# Fitting a minibinder to RecO, one side chain at a time

A protein surface that mixes greasy and charged side chains poses an awkward chemical problem. A binder gains by shielding the hydrocarbon from water, but pays for any charge it buries without a partner. This site on the DNA repair protein RecO, from Candidatus Gottesmanbacteria, presented such a mixture to a 72-residue minibinder.

Target sequence: MQKTYKTEVIIIKTFDMGETDRRLTVFSRRLGKLIVIAKGVRKINSRRAPYLDLFSHLTLFLSRGRTFDIITDVAPLNVFSKIRENLPSIAVAFHMAELTDRLLPERFPQLQIFSRLLHDLIILNSVKNAQLKALCDNYGLFLLWELGYLPPATVLTGSKLDRFLEEVMEKKIESSRLLTKLS

Starting binder: ESNKEIYKKAMKELKKKGKKKYSKKELKKIQKSLKYFFYNSDGEDLDDDIDDDDYDPDINPPRVLYDLFFGD

This is the structural model for those sequences.
């Protein structure tokens, strides 16, 4: 039983904890979605703060904790800084991260989704943007295909796709709340 | 581009596009939720101890921002 490990991740959600810490939801290439703690990252002199934010692609070094694992070191791979220069690109990235967070089960590896998210973030970070709406819609469709909510290559577009994604996310939330109540 | 600068840009878009979509009361709630999101992270998963004046669980800031550009 190893007490420390490393994994390649993309950060898909952040939450500031107390005065200096941050809770991160990360999507791990090997381990799936998990929650980890970055201690002291919000201190004034933190050298890790620029890397430990949404959309960063990095290797995390982790120590196993009681509830959540703790970040002990970080090796950045790509922080996708150009996304933040364009408000519509930011909106797409946030929406892709929300879809990923809400639809992925915890600790369930999905290599094809990880590779697709990374690929789409690289595209979104380019100086010459593709059609942003189409990029986001195609990512959402890919999630639905890979997670089994739609048969592969089935296409929904426009408001039909948006409504279907909302319905799937709402059912996922209700199931989680019910399981918490029954536990 | 800091989260404060992103919030300011989002407010400009909300003011321009949001008046036809949202009531005055809704816009005020949305503005507070967006400020909380960009200044204090998302807060939605572990928000039992968060200040109620700055948080509304029925508002999803990433979706509001997305809908300003791509939603109906």
């Amino acid at each position: 039983m190893q007490k420390t490990y490393k994994t390649e991740v993309i950060i898909i959600k952040t939450f500031d904890m107390g005065e200096t810490d941050r809770r991160l939801t990360v999507f791990s290439r090997r381990l799936g979605k998990l929650i980890v703690i970055a201690k002291g990252v919000r201190k004034i002199n933190s050298r890790r703060a620029p890397y430990l934010d949404l959309f960063s692609h990095l290797t995390l070094f982790l120590s196993r904790g009681r509830t959540f694992d703790i970040i002990t070191d970080v090796a950045p791979l790509n922080v996708f800084s150009k996304i933040r220069e364009n408000l519509p690109s930011i909106a797409v990235a946030f929406h892709m991260a929300e879809l990923t967070d809400r639809l992925l089960p915890e600790r369930f590896p999905q290599l094809q989704i990880f590779s697709r998210l990374l690929h789409d973030l690289i595209i979104l970070n380019s100086v010459k943007n593709a059609q942003l709406k189409a990029l986001c819609d195609n990512y959402g469709l890919f999630l639905l295909w890979e997670l089994g909510y739609l048969p592969p290559a089935t296409v929904l577009t426009g408001s039909k796709l948006d409504r279907f994604l909302e319905e799937v996310m709402e059912k996922k939330i209700e199931s989680s709340r019910l399981l918490t109540k029954l536990s | 581009e800091s989260n404060k600068e992103i919030y300011k840009k989002a407010m400009k878009e909300l003011k321009k596009k949001g008046k036809k979509k949202y009531s005055k009361k809704e816009l005020k709630k949305i503005q507070k939720s967006l400020k909380y999101f960009f200044y204090n992270s998302d807060g939605e998963d572990l928000d039992d101890d968060i200040d109620d004046d700055d948080y509304d669980p029925d508002i999803n800031p990433p979706r509001v921002l997305y809908d300003l550009f791509f939603g109906d």

All structures and binding effects here were computed rather than measured, so they are best read as informed guesses. Each candidate carried one mutation in the template, meaning the best binder up to that point.

## 1. Y39K

Predicted binding by the Y39K variant resembled that of the template. The tyrosine in binder helix 2 only grazed target D16, and lysine did the same despite its complementary charge. The mutation was not kept.

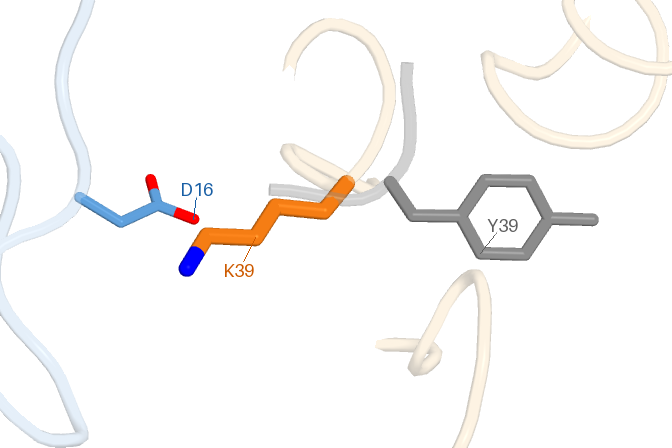
Y39K beside target D16, with the old side chain in gray, the new one in orange and the target in blue. Each close-up shows one of several predicted models, with close polar atoms joined by dashes; the description keeps to bonds found in a majority of the models.

## 2. S41N

The S41N variant was predicted to associate about as readily as the template. Serine in helix 2 had brushed target T14 and D16, whereas asparagine hydrogen-bonded to T14 and made a backbone hydrogen bond with target R22. Binder R63 lost its salt bridge to target E98, possibly offsetting those gains. Serine stayed.

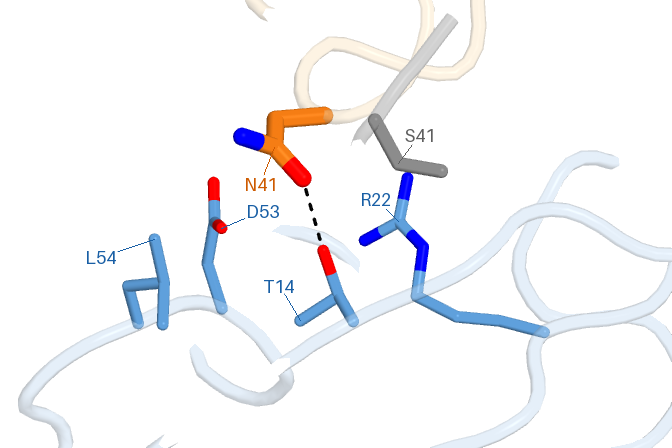
S41N with target T14, R22, D53 and L54, the old binder laid onto the new pose.

## 3. G43Y

The G43Y variant showed essentially unchanged predicted binding. Neither residue made steady contact with RecO from this loop. The binder shifted, bringing its E13 against target L87 and its P62 against target E98, while its R63 lost the salt bridge to E98. The template stood.

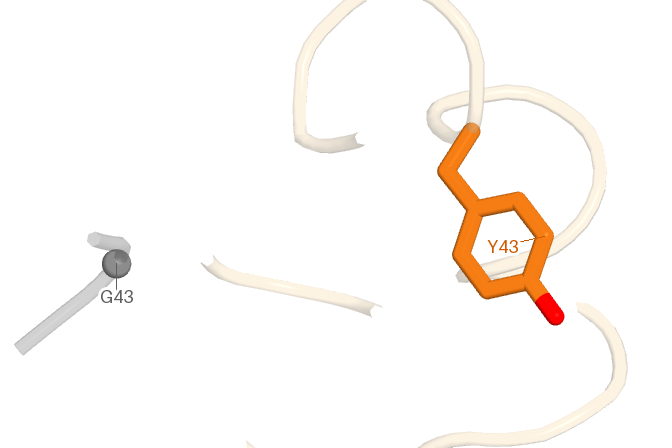
G43Y, with the old binder laid onto the new pose and no target residue close enough to draw.

## 4. F38D

Computed binding by the F38D variant trailed that of the template. Phenylalanine in helix 2 had rested against target F94, and with aspartate the binder could not be placed reliably. Trading an aromatic ring for a charge probably spoiled a hydrophobic contact, so F38 stayed.

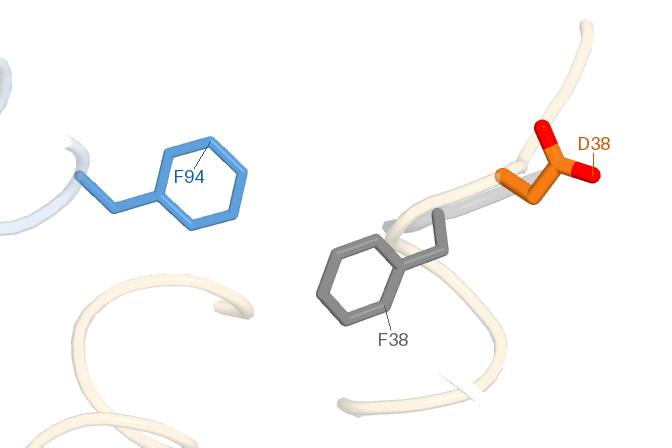
F38D near target F94, with the variant laid onto the earlier design's pose.

## 5. F69Y

The F69Y variant was expected to associate about as readily as the template. Both rings lay against target L87 and P88 from helix 3, although the pose shifted and binder E13 reached L87. The extra hydroxyl seemed tolerated, but was not adopted.

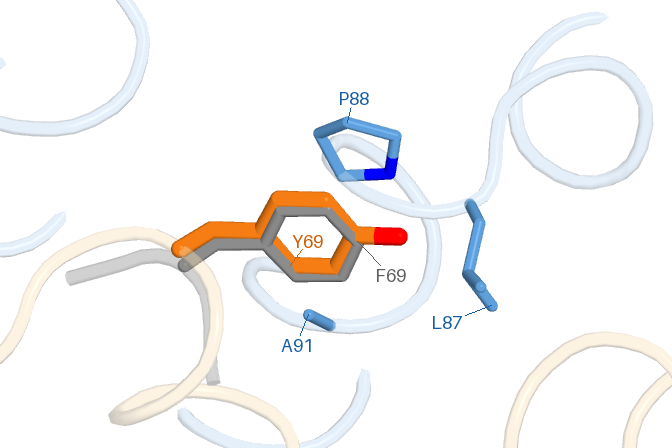
F69Y with target L87, P88 and A91.

## 6. A10F

The A10F variant showed improved predicted binding. Alanine in helix 1 had scarcely reached target L87, while phenylalanine covered L87, I90 and A91. The larger side chain plausibly shielded more of this nonpolar patch from water.

The pose also shifted. Binder K9 met target L87, binder P62 met target E98, and binder N40 formed a backbone-to-backbone hydrogen bond with target D16. In exchange, binder L65 left L87 and A91, and binder R63 lost its salt bridge to E98. This candidate became the template.

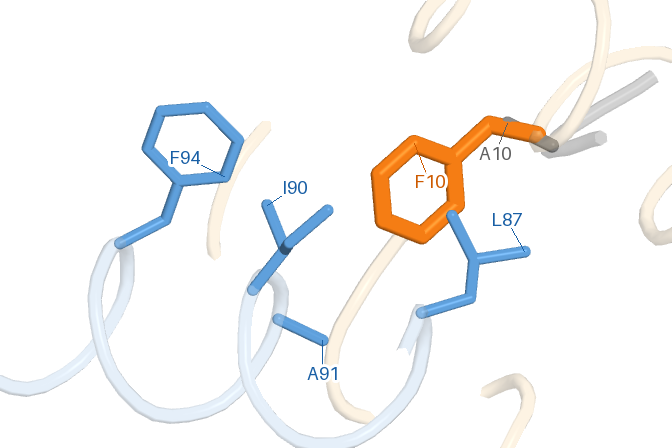
A10F with target L87, I90, A91 and F94.

## 7. D42F

Predicted binding by the D42F variant surpassed that of the template. Aspartate in helix 2 had no steady partner, but phenylalanine settled against target F94, probably extending the hydrophobic cluster around that ring.

Binder N3 gained a hydrogen bond to target R84, and binder N40 and S41 gained backbone hydrogen bonds to target T14. The N40 backbone bond to target D16 disappeared, as did a salt bridge from binder R63 to target E166. D42F was carried forward alongside A10F.

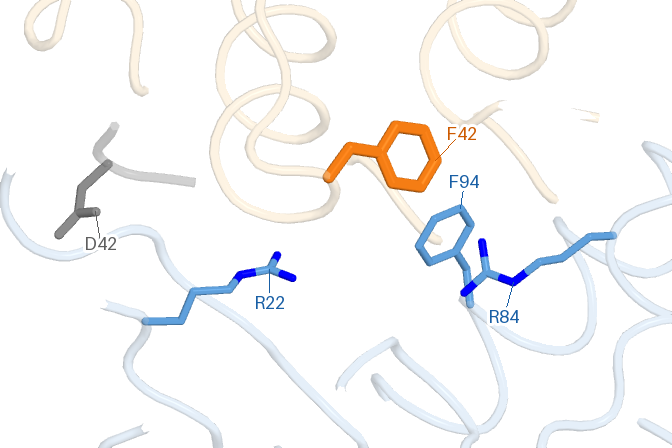
D42F with target R22, R84 and F94, the old binder laid onto the new pose.

## 8. L65F

The L65F variant was predicted to associate less readily than the template. Both side chains contacted target F94 from helix 3, so the ring found no new partner, and binder S41 lost its backbone hydrogen bond to target R22. Leucine, whose shape presumably suited the space better, was retained.

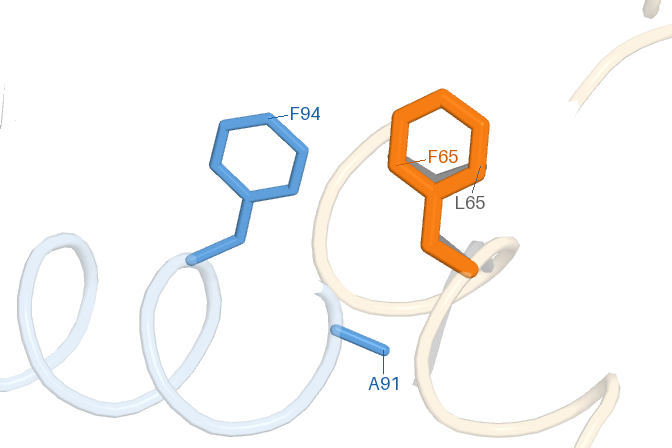
L65F with target A91 and F94.

## 9. N3H

The N3H variant showed little change in computed binding. This helix 1 position switched its hydrogen bond from target R84 to target D53. Binder F10 and E13 gained contacts with target F94 and L87, respectively, and binder N40 moved its backbone bond from target T14 to D16. Binder S41 lost its bond to target R22, and binder F70 left target P88. The changes apparently balanced, and asparagine stayed.

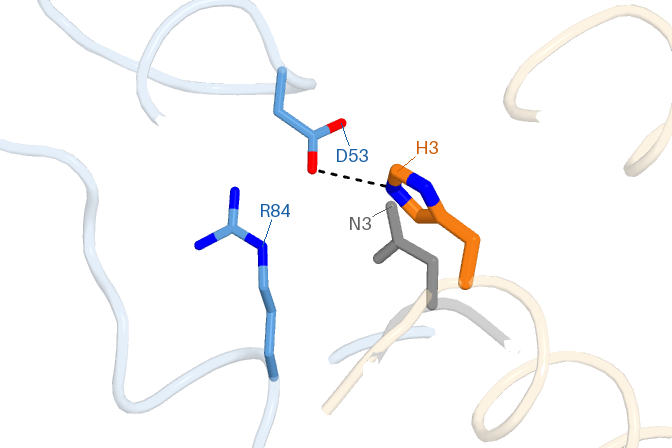
N3H with target D53 and R84.

## 10. R63H

Modelled binding by the R63H variant fell behind that of the template. Arginine in helix 3 had leaned on target D162 and formed a salt bridge with it. Histidine only skimmed target H95, E98 and E166. Being shorter and mostly neutral, it probably could not replace that charge pairing, and it was discarded.

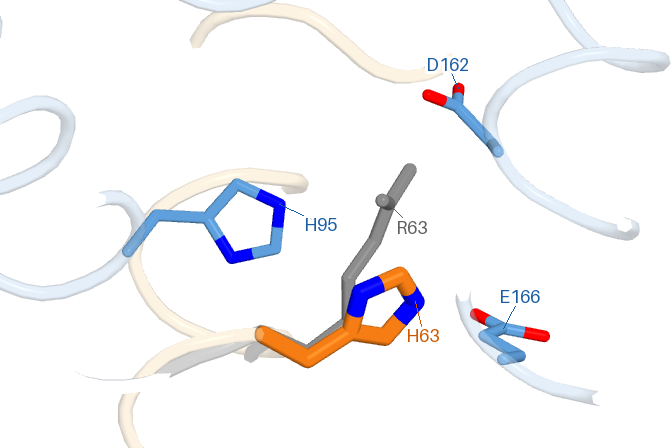
R63H with target H95, D162 and E166.

## 11. Y7F

The Y7F variant was expected to associate less readily than the template. Neither ring in helix 1 touched RecO steadily. Binder S41 lost its backbone bond to target R22, but N3H had tolerated that loss, so the contacts left this result unexplained. Tyrosine stayed.

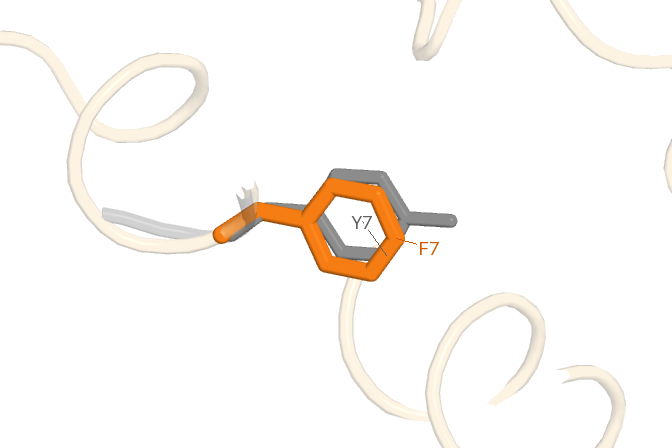
Y7F, with no target residue close enough to draw.

## 12. E1M

The E1M variant showed stronger predicted binding. Glutamate in the binder's N-terminal loop had only grazed target R84. Methionine formed a backbone-to-backbone hydrogen bond with R84 and lay along target E85 and N86. Removing a negative charge near E85 may have let the terminus settle. E1M joined the template.

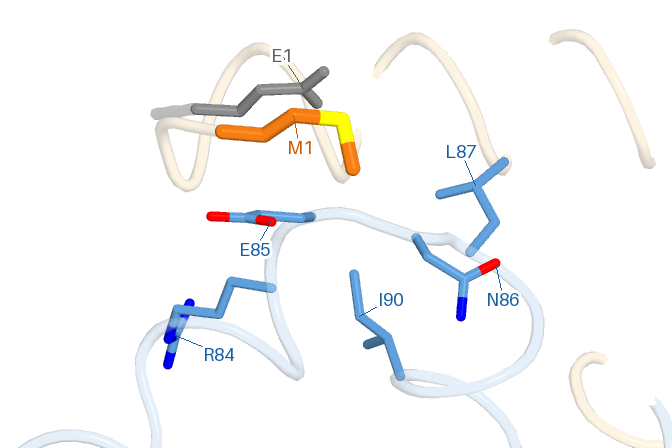
E1M with target R84, E85, N86, L87 and I90.

## 13. L65G

Predicted binding by the L65G variant fell far short of the template's. Leucine's contact with target F94 vanished, leaving glycine faintly touching target A91. Binder N3 gained a hydrogen bond to target D53, while binder N40 lost one to the backbone of target D16.

Glycine probably left a cavity and may have loosened helix 3. Together with L65F, this suggested a space suited to a medium-sized aliphatic side chain. Leucine was kept.

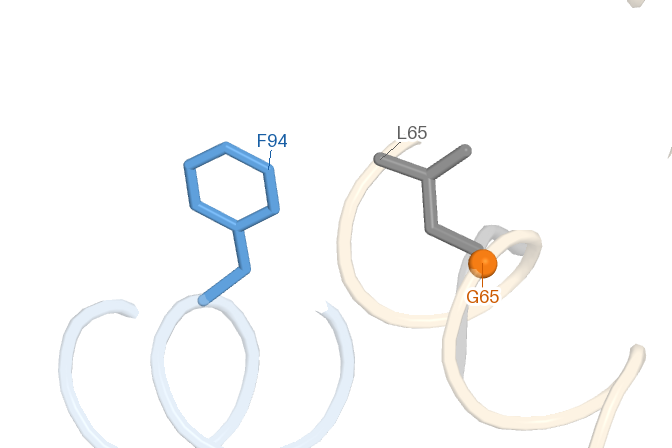
L65G beside target F94.

## 14. Y66M

The Y66M variant was predicted to associate about as readily as the template. Tyrosine in helix 3 had contacted target V92, H95 and C136, and methionine added A91 and K133 to these. Binder S41 reached target F94 and binder R63 formed a salt bridge with target E166, while binder F69 left A91. A flexible nonpolar chain apparently could stand in for the ring, but the template kept tyrosine.

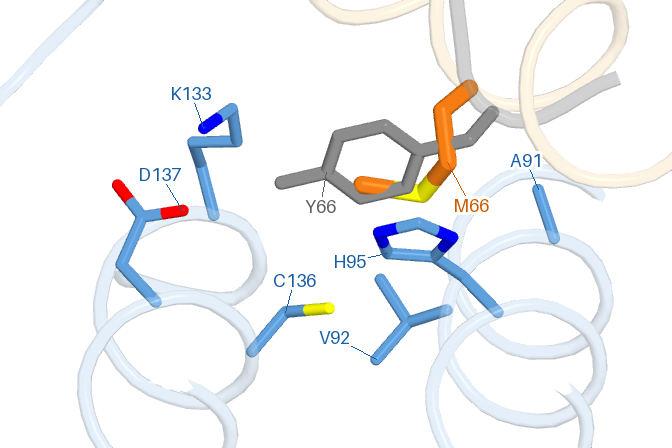
Y66M with target A91, V92, H95, K133, C136 and D137.

## 15. N60K

The N60K variant showed roughly unchanged modelled binding. Asparagine in this binder loop had brushed target E98 and R102. Lysine rested against R102, perhaps gaining little beside a like charge, and binder M1 lost its backbone bond to target R84. The mutation was left out.

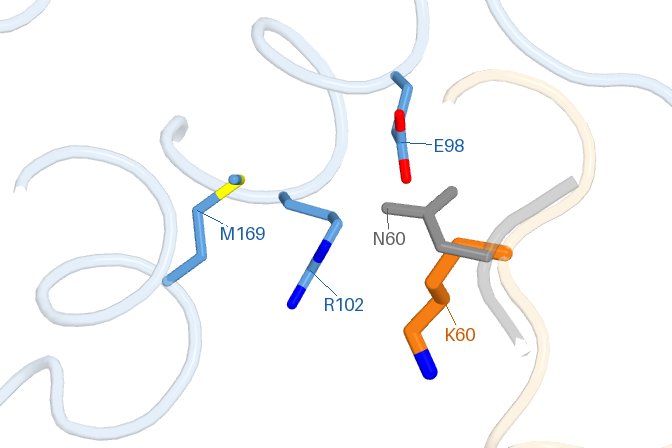
N60K with target E98, R102 and M169.

## What RecO wants from a binder

The best design combined E1M, A10F and D42F. It was predicted to bind far better than the start, with a confidently modelled interface.

Final binder: MSNKEIYKKFMKELKKKGKKKYSKKELKKIQKSLKYFFYNSFGEDLDDDIDDDDYDPDINPPRVLYDLFFGD

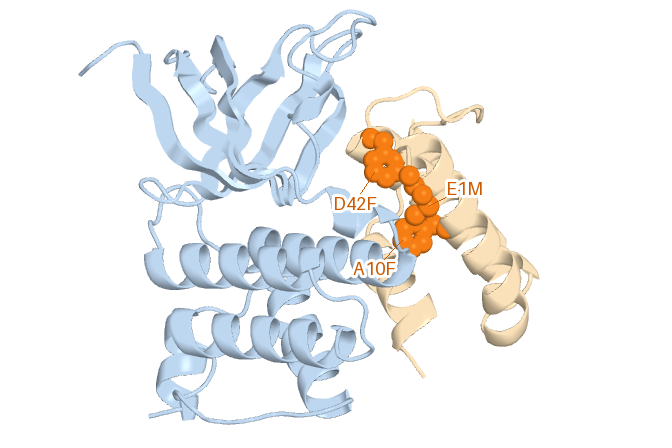
The final complex, with RecO in pale blue, the binder in pale orange and side chains that differ from the start as orange spheres.

The predictions favored hydrophobic coverage of the target helix bearing L87, I90, A91 and F94. Phenylalanine suited binder positions 10 and 42, with F42 joining binder F37, F38, P62 and L65 around target F94. Binder Y66, F69 and F70 covered the neighboring surface, where methionine at 66 and tyrosine at 69 were tolerated.

Around that core, the predictions favored methionine at binder position 1, beside target E85, and arginine at 63, paired with target D162. Binder N40 and S41 supplied backbone hydrogen bonds to target T14 and R22.

They disfavored aspartate at binder position 38, histidine at 63 and, for unclear reasons, phenylalanine at 7. Fit appeared to matter as well as greasiness: at position 65, leucine was preferred to the bulkier phenylalanine and greatly preferred to glycine.